# Reading a nanobody's interface on a four-helix bundle

The surface this nanobody covers is a shallow, mostly greasy patch on a bundle of helices. Two helices supply small and medium nonpolar side chains, a nearby loop adds more, and acidic residues dot the edges. The target is a PA2169 family four-helix-bundle protein from Cyclobacteriaceae. The structures and binding outcomes described here were all predicted by computer, and none was measured.

Target sequence: MTHLEELTSTLNDLVLINNDRIEGYQNAIDSLEVQDADLKMLFAKMISNSRDHVSVLGDLILKAGGEIEEGTTASGKIFRSWMSIKSLFSGSDRTSILESCEGGEDAALKAYDMALSSDVEMNVGVRQALMDQRVSLSGDHNQVKKMRDLNKTLA

Starting nanobody sequence: QVQLQESGGGLVQAGDSLRLSCAASGRTFRTANMGWFRQAPGKEREFVAGINVVFDTTHYADFVKGRFTISRDNVKNTVYLQMNSLKPEDTAVYYCAAGRRLKLPSSVDDVDYWGQGTQVTVSS

Residues are numbered sequentially along each chain, so the nanobody numbers follow no antibody scheme. On the target, one helix presents Asp13, Leu16, Ile17 and Asp20, and another presents Ala107, Lys110, Ala111 and Met114. The loop running from Glu69 to Ser81 lies alongside. In the starting model, the nanobody's first binding loop reaches target Asp119 with two arginines, the second lies over the Ala107 helix, and the third runs along Asp13 and Ile17.

Each trial changes the working design, which is replaced only when a variant is predicted to do better.

## The second and third loops over the helices

What happens with glutamine in place of Val54, in the nanobody's second loop? Predicted affinity decreases, and the working design stays as it is. Val54 rests against target Lys110 and Met114, a contact that suits a compact nonpolar side chain. The model finds no reliable placement for the glutamine variant. A likely reason is that a polar side chain is a poor match for Met114.

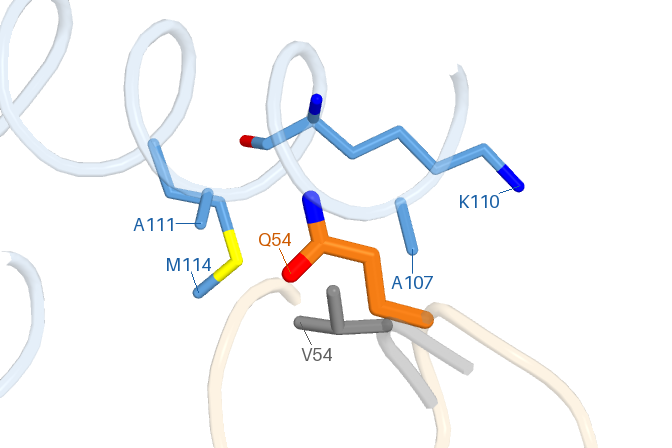
Glutamine in place of Val54 (new side chain orange, old one gray), laid onto the earlier design's pose, with target Ala107, Lys110, Ala111 and Met114 in blue. Only one of the repeated predictions is pictured each time, with dashes for its possible hydrogen bonds; some don't hold up in repeat predictions, and the text doesn't count them.

Can the third loop take phenylalanine in place of Leu102? This variant is predicted to bind more weakly, so Leu102 stays. Leu102 does two jobs: its backbone hydrogen-bonds to target Asp13, and its side chain sits against Asp13 and Ile17. With phenylalanine, the modelled pose is no longer trustworthy. The larger aromatic ring may be too big for the space leucine fills.

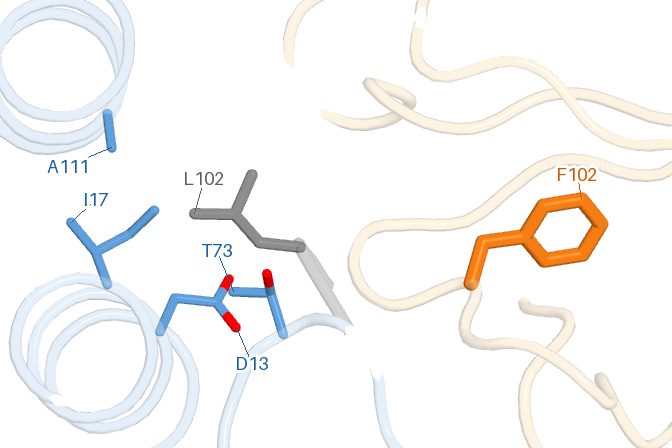
Phenylalanine in place of Leu102, laid onto the earlier design's pose, with target Asp13, Ile17, Thr73 and Ala111.

What if two swaps arrive together, tyrosine in place of Phe55 in the second loop and glycine in place of Leu104 in the third? The result is a large predicted gain, and both swaps are carried forward. Phe55 lies against target Ile17, Phe79 and Ala107. Tyr55 keeps Ile17 and Ala107, exchanges Phe79 for Ser81, and adds a hydrogen bond to Asp20. The side chain at position 104 has only slight contact with the target in either form. Elsewhere, the nanobody's Phe47 and His59 now meet target Ile78, and Lys103 meets Thr73. Tyrosine's added polar group plausibly helps beside an acidic residue, but the pair was tested together, so neither swap can claim the gain.

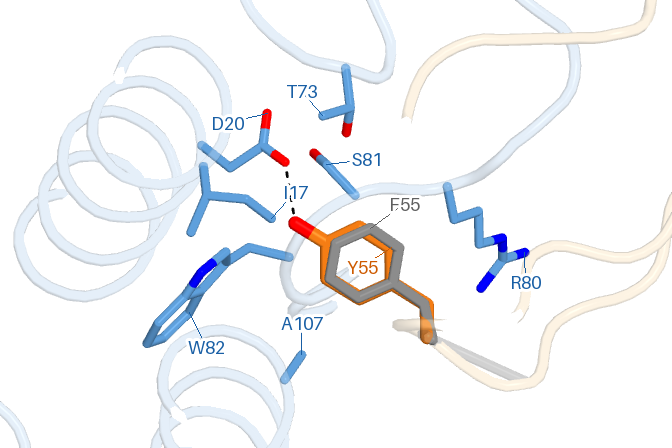
Tyrosine in place of Phe55, with target Ile17, Asp20, Thr73, Arg80, Ser81, Trp82 and Ala107.

## Position 55 and the residues around it

Would a larger aromatic do as well, with tryptophan in place of Tyr55? Predicted affinity decreases sharply, and Tyr55 remains. The working design's tyrosine touches Ile17, Ser81 and Ala107 while hydrogen-bonding to Asp20. The tryptophan variant yields no dependable pose, so its contacts can't be read. Tryptophan is bulkier and lacks tyrosine's hydroxyl, and either difference could be to blame.

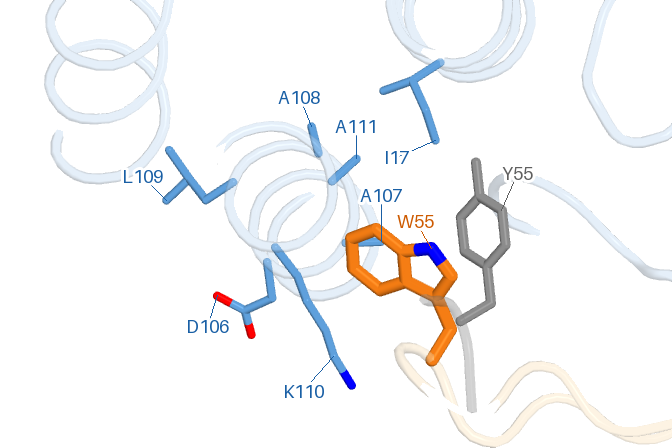
Tryptophan in place of Tyr55, laid onto the earlier design's pose, with target Ile17, Asp106, Ala107, Ala108, Leu109, Lys110 and Ala111.

How does the design respond to tyrosine in place of Ile51 together with histidine in place of Leu102? There is a large predicted loss, and neither swap is kept. Ile51, in the second loop, only grazes target Phe79, whereas Leu102 holds its place against Asp13 and Ile17. No reliable pose emerges for the variant. Histidine is more polar than leucine and so probably a weaker partner for Ile17, though the trial can't separate its effect from that of Tyr51.

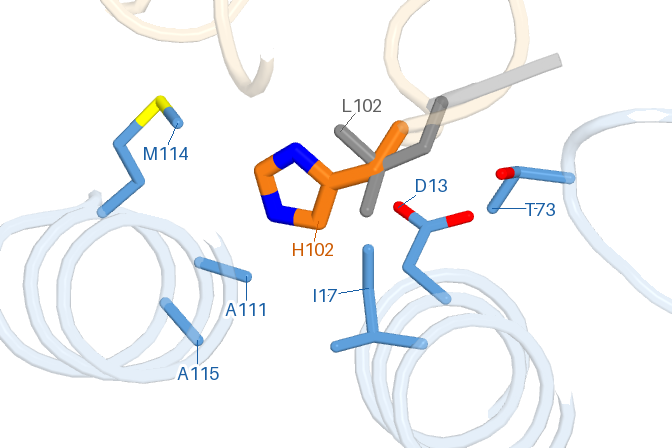
Histidine in place of Leu102, with target Asp13, Ile17, Thr73, Ala111, Met114 and Ala115.

Does it matter if asparagine stands in place of Asp110, toward the end of the third loop? It does: the variant is predicted to bind far more weakly, and Asp110 stays. The contacts don't explain this, because Asp110 has no steady partner on the target in the working design, and the variant has no trustworthy pose. The two side chains are similar in size, so the lost negative charge is the natural suspect, with target Lys77 in the neighborhood.

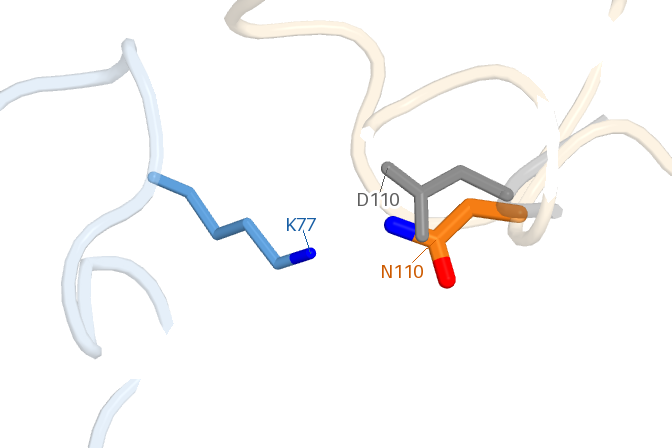
Asparagine in place of Asp110, laid onto the earlier design's pose, with target Lys77.

Can position 55 manage with valine in place of Tyr55, while leucine replaces Pro105 in the third loop? Predicted affinity decreases, and the working design is unchanged. Val55 touches only Ala107, losing Ile17, Ser81 and the hydrogen bond to Asp20. Leu105 has no steady contact, where Pro105 rested on Phe79. The whole pose also shifts: Phe47 and His59 leave Ile78, and the backbone of Val53 loses its hydrogen bond to Lys110. Valine is small and can't hydrogen-bond through its side chain, which fits the lost contacts, but the two swaps remain entangled.

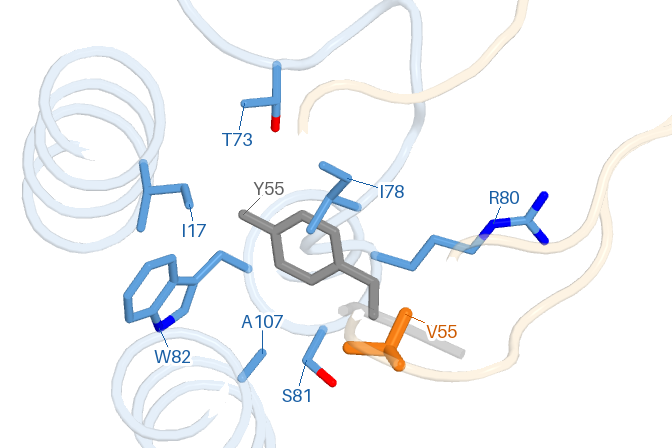
Valine in place of Tyr55, with target Ile17, Thr73, Ile78, Arg80, Ser81, Trp82 and Ala107.

What is left if glycine takes the place of Tyr55? Very little, by the prediction: the loss is large, and tyrosine is retained. Glycine has no side chain to cover Ile17 and Ala107 or to reach Asp20. The model offers no confident arrangement in its place, as might be expected when so much contact disappears.

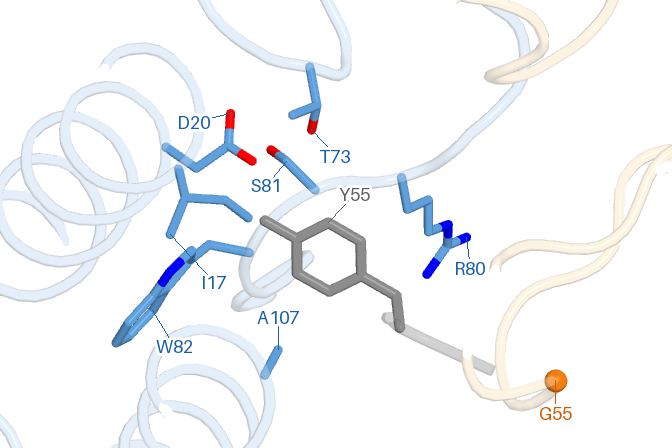
Glycine in place of Tyr55, laid onto the earlier design's pose, with target Ile17, Asp20, Thr73, Arg80, Ser81, Trp82 and Ala107.

Is a hydroxyl alone enough, with threonine in place of Tyr55? Apparently not, since this variant too is predicted to bind far more weakly, and it is set aside. Threonine keeps a hydroxyl but is much smaller and has no ring. Its pose is unreliable, so the likely reading is only that the polar group can't stand in for tyrosine's size.

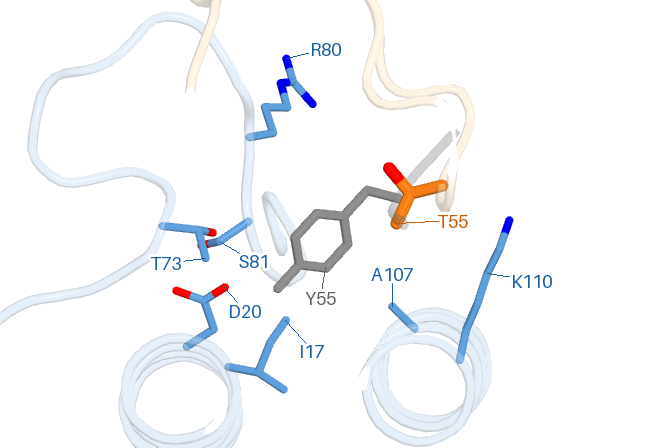
Threonine in place of Tyr55, laid onto the earlier design's pose, with target Ile17, Asp20, Thr73, Arg80, Ser81, Ala107 and Lys110.

## The first loop and the length of the third

What do serine in place of Phe29, in the first loop, and glutamine in place of Pro105 do together? They bring a large predicted loss, and both are dropped. Phe29 lies against target Asp119, and Pro105 against Phe79. Neither replacement has a dependable position in the model. Both swaps put a polar side chain where a nonpolar one was, which may cost contact, but the trial doesn't show which matters more.

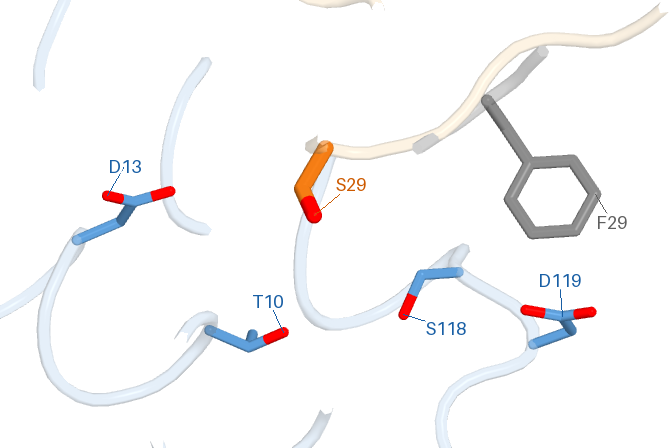
Serine in place of Phe29, laid onto the earlier design's pose, with target Thr10, Asp13, Ser118 and Asp119.

Could aspartate in place of Ser106 make more of the target's loop? Yes: the variant is predicted to bind more tightly, and Asp106 joins the working design. Ser106 touches only Ile78. The aspartate side chain hydrogen-bonds to the backbone of Ile78 and Phe79 and touches both residues. A longer, charged side chain that can accept hydrogen bonds probably suits this stretch of exposed backbone better than serine does.

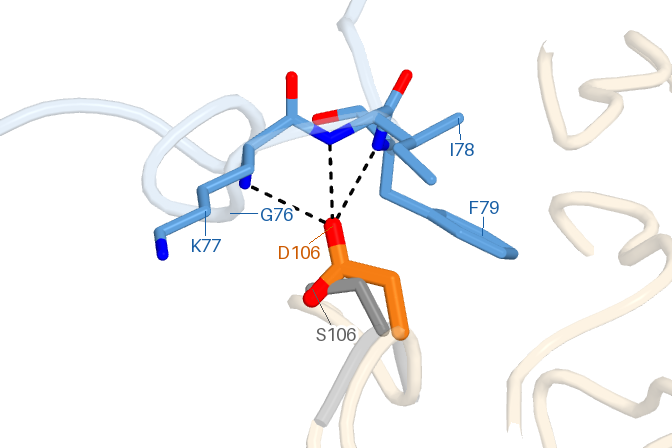
Aspartate in place of Ser106, with target Gly76, Lys77, Ile78 and Phe79.

Does the third loop accept tyrosine in place of Leu102? Predicted affinity decreases by a wide margin, and leucine holds its place. As before, Leu102 pairs a backbone hydrogen bond to Asp13 with side-chain contact to Asp13 and Ile17. The tyrosine variant has no settled pose. Like phenylalanine here, tyrosine is larger than leucine, so crowding is a reasonable inference.

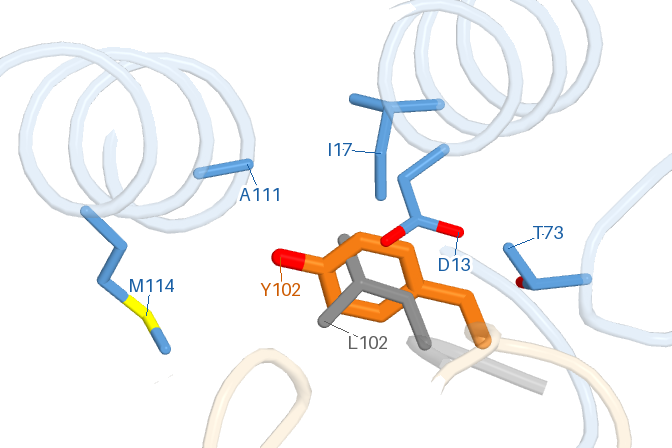
Tyrosine in place of Leu102, with target Asp13, Ile17, Thr73, Ala111 and Met114.

What if tyrosine replaces Arg101 while glutamine replaces Asp106? The prediction is a large loss, and neither swap is carried forward. Arg101 forms salt bridges with Asp13 and Glu69 and also touches Ser9, while Asp106 holds the backbone of Ile78 and Phe79. The variant's pose is too uncertain to interpret. Both swaps remove a charge, and losing the positive one beside two acidic residues is a plausible cost, but the effects can't be divided.

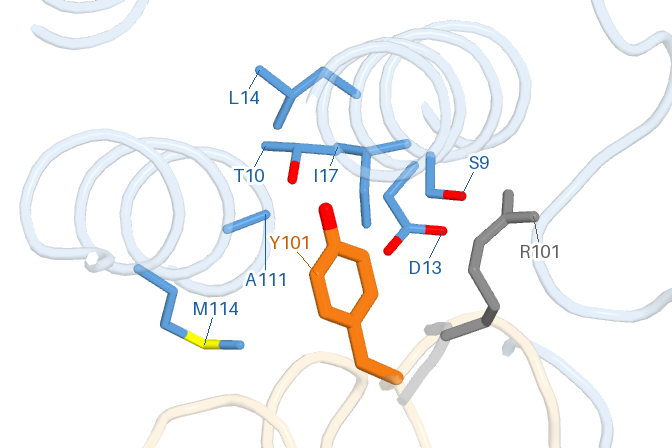
Tyrosine in place of Arg101, laid onto the earlier design's pose, with target Ser9, Thr10, Asp13, Leu14, Ile17, Ala111 and Met114.

Is the charge needed at the neighboring position, or will leucine do in place of Lys103? Leucine is predicted to bind far more weakly, and the lysine stays. Lys103 forms a salt bridge with Glu69 and touches Leu16 and Thr73; Leu103 retains only Thr73. The pose shifts as well, with Phe47 leaving Ile78 and Phe79 and Arg101 leaving Ser9, while Phe29 gains contact with Met114. The lost charge pairing with Glu69 is the likeliest single reason.

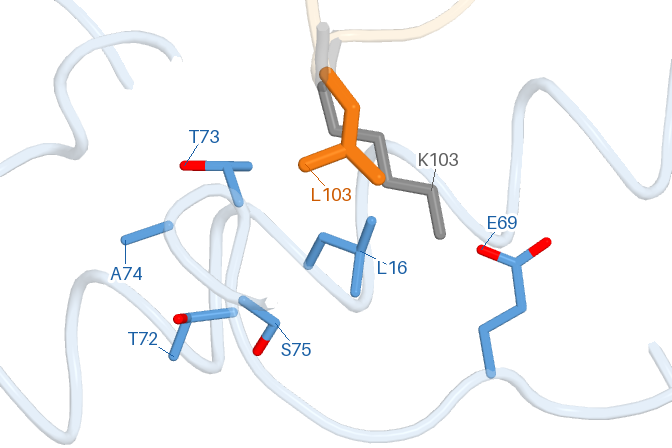
Leucine in place of Lys103, with target Leu16, Glu69, Thr72, Thr73, Ala74 and Ser75.

What does isoleucine in place of Pro105 change? Predicted affinity increases, and Ile105 enters the working design. Its own contacts don't explain this: Pro105 grazes Phe79, and Ile105 has no steady partner at all. The differences lie nearby. Tyr55 now touches Phe79, Lys103 touches Lys77, and the backbones of Gly104 and target Thr73 hydrogen-bond to each other. Against that, Phe47 and Asp106 lose contact with Phe79. The benefit may come through these neighbors, though that is only an inference.

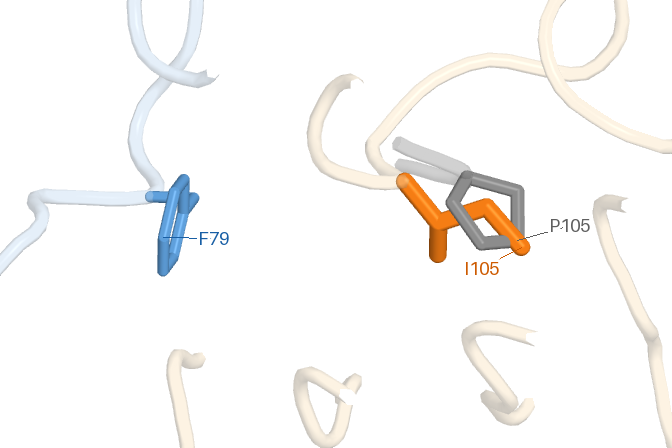
Isoleucine in place of Pro105, with target Phe79.

Back in the second loop, can arginine work in place of Val53? It is predicted to bind more weakly, and Val53 stays. The backbone of Val53 hydrogen-bonds to Lys110. With arginine that bond is gone, and the new side chain lies on Met114 instead. Placing a second positive charge near Lys110 is a probable drawback.

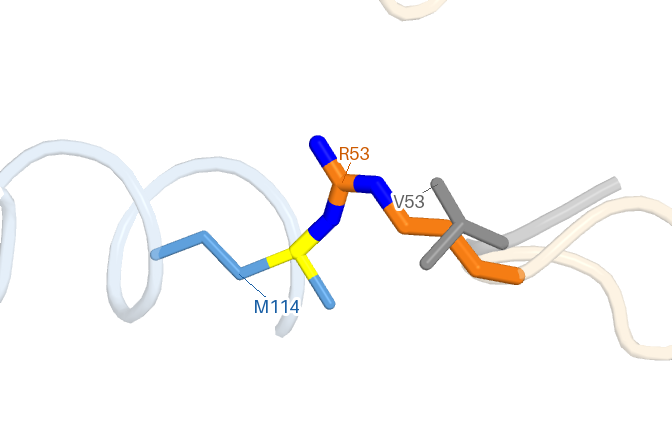
Arginine in place of Val53, with target Met114.

## The complete interface

The best design overall is the one carrying Tyr55, Gly104, Ile105 and Asp106. It is predicted to bind far more tightly than the starting nanobody, and its modelled interface is confident.

Final nanobody sequence: QVQLQESGGGLVQAGDSLRLSCAASGRTFRTANMGWFRQAPGKEREFVAGINVVYDTTHYADFVKGRFTISRDNVKNTVYLQMNSLKPEDTAVYYCAAGRRLKGIDSVDDVDYWGQGTQVTVSS

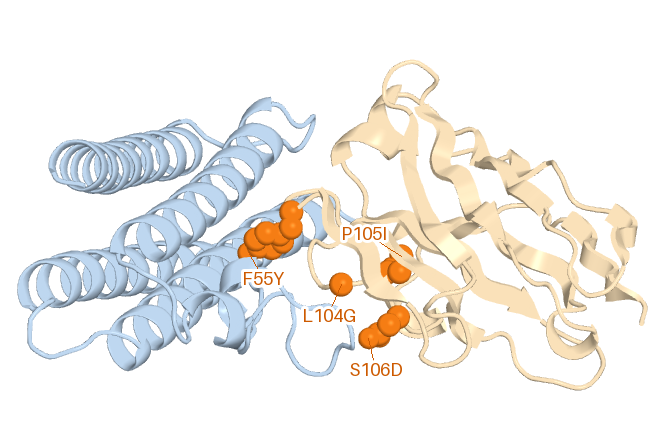
The whole final complex, with the target pale blue, the binder pale orange, and the side chains that differ from the start shown as orange spheres.

## What this target wants from a binder

The predictions favor a tyrosine at position 55, where it covers Phe79 and Ala107 and hydrogen-bonds to Asp20. Tryptophan, glycine and threonine all fare much worse there, and so does valine, to a lesser degree, in a paired trial. Size, ring and hydroxyl seem to be wanted together.

Position 102 favors leucine against Asp13 and Ile17. Phenylalanine and tyrosine both lose, and histidine loses in a pair, so larger or more polar side chains are best avoided. Positions 53 and 54 favor valine near Lys110 and Met114, with arginine disfavored at the first and glutamine at the second.

Charge should be matched to the target's own. Lys103 suits the neighborhood of Glu69, and Arg101 sits well between Asp13 and Glu69, though its replacement was tested only alongside another swap. Near Lys77, the predictions favor acids: in the final model, Asp106 and Asp110 both form salt bridges with it, and Asp106 also holds the backbone of Ile78.

Some lessons stay tentative. Gly104 arrived together with Tyr55, so its own worth is unknown, even though its backbone bonds to Thr73 and Lys77 in the final model. Isoleucine is favored at 105 for reasons its own contacts don't show, and Phe29 was tested only in a pair.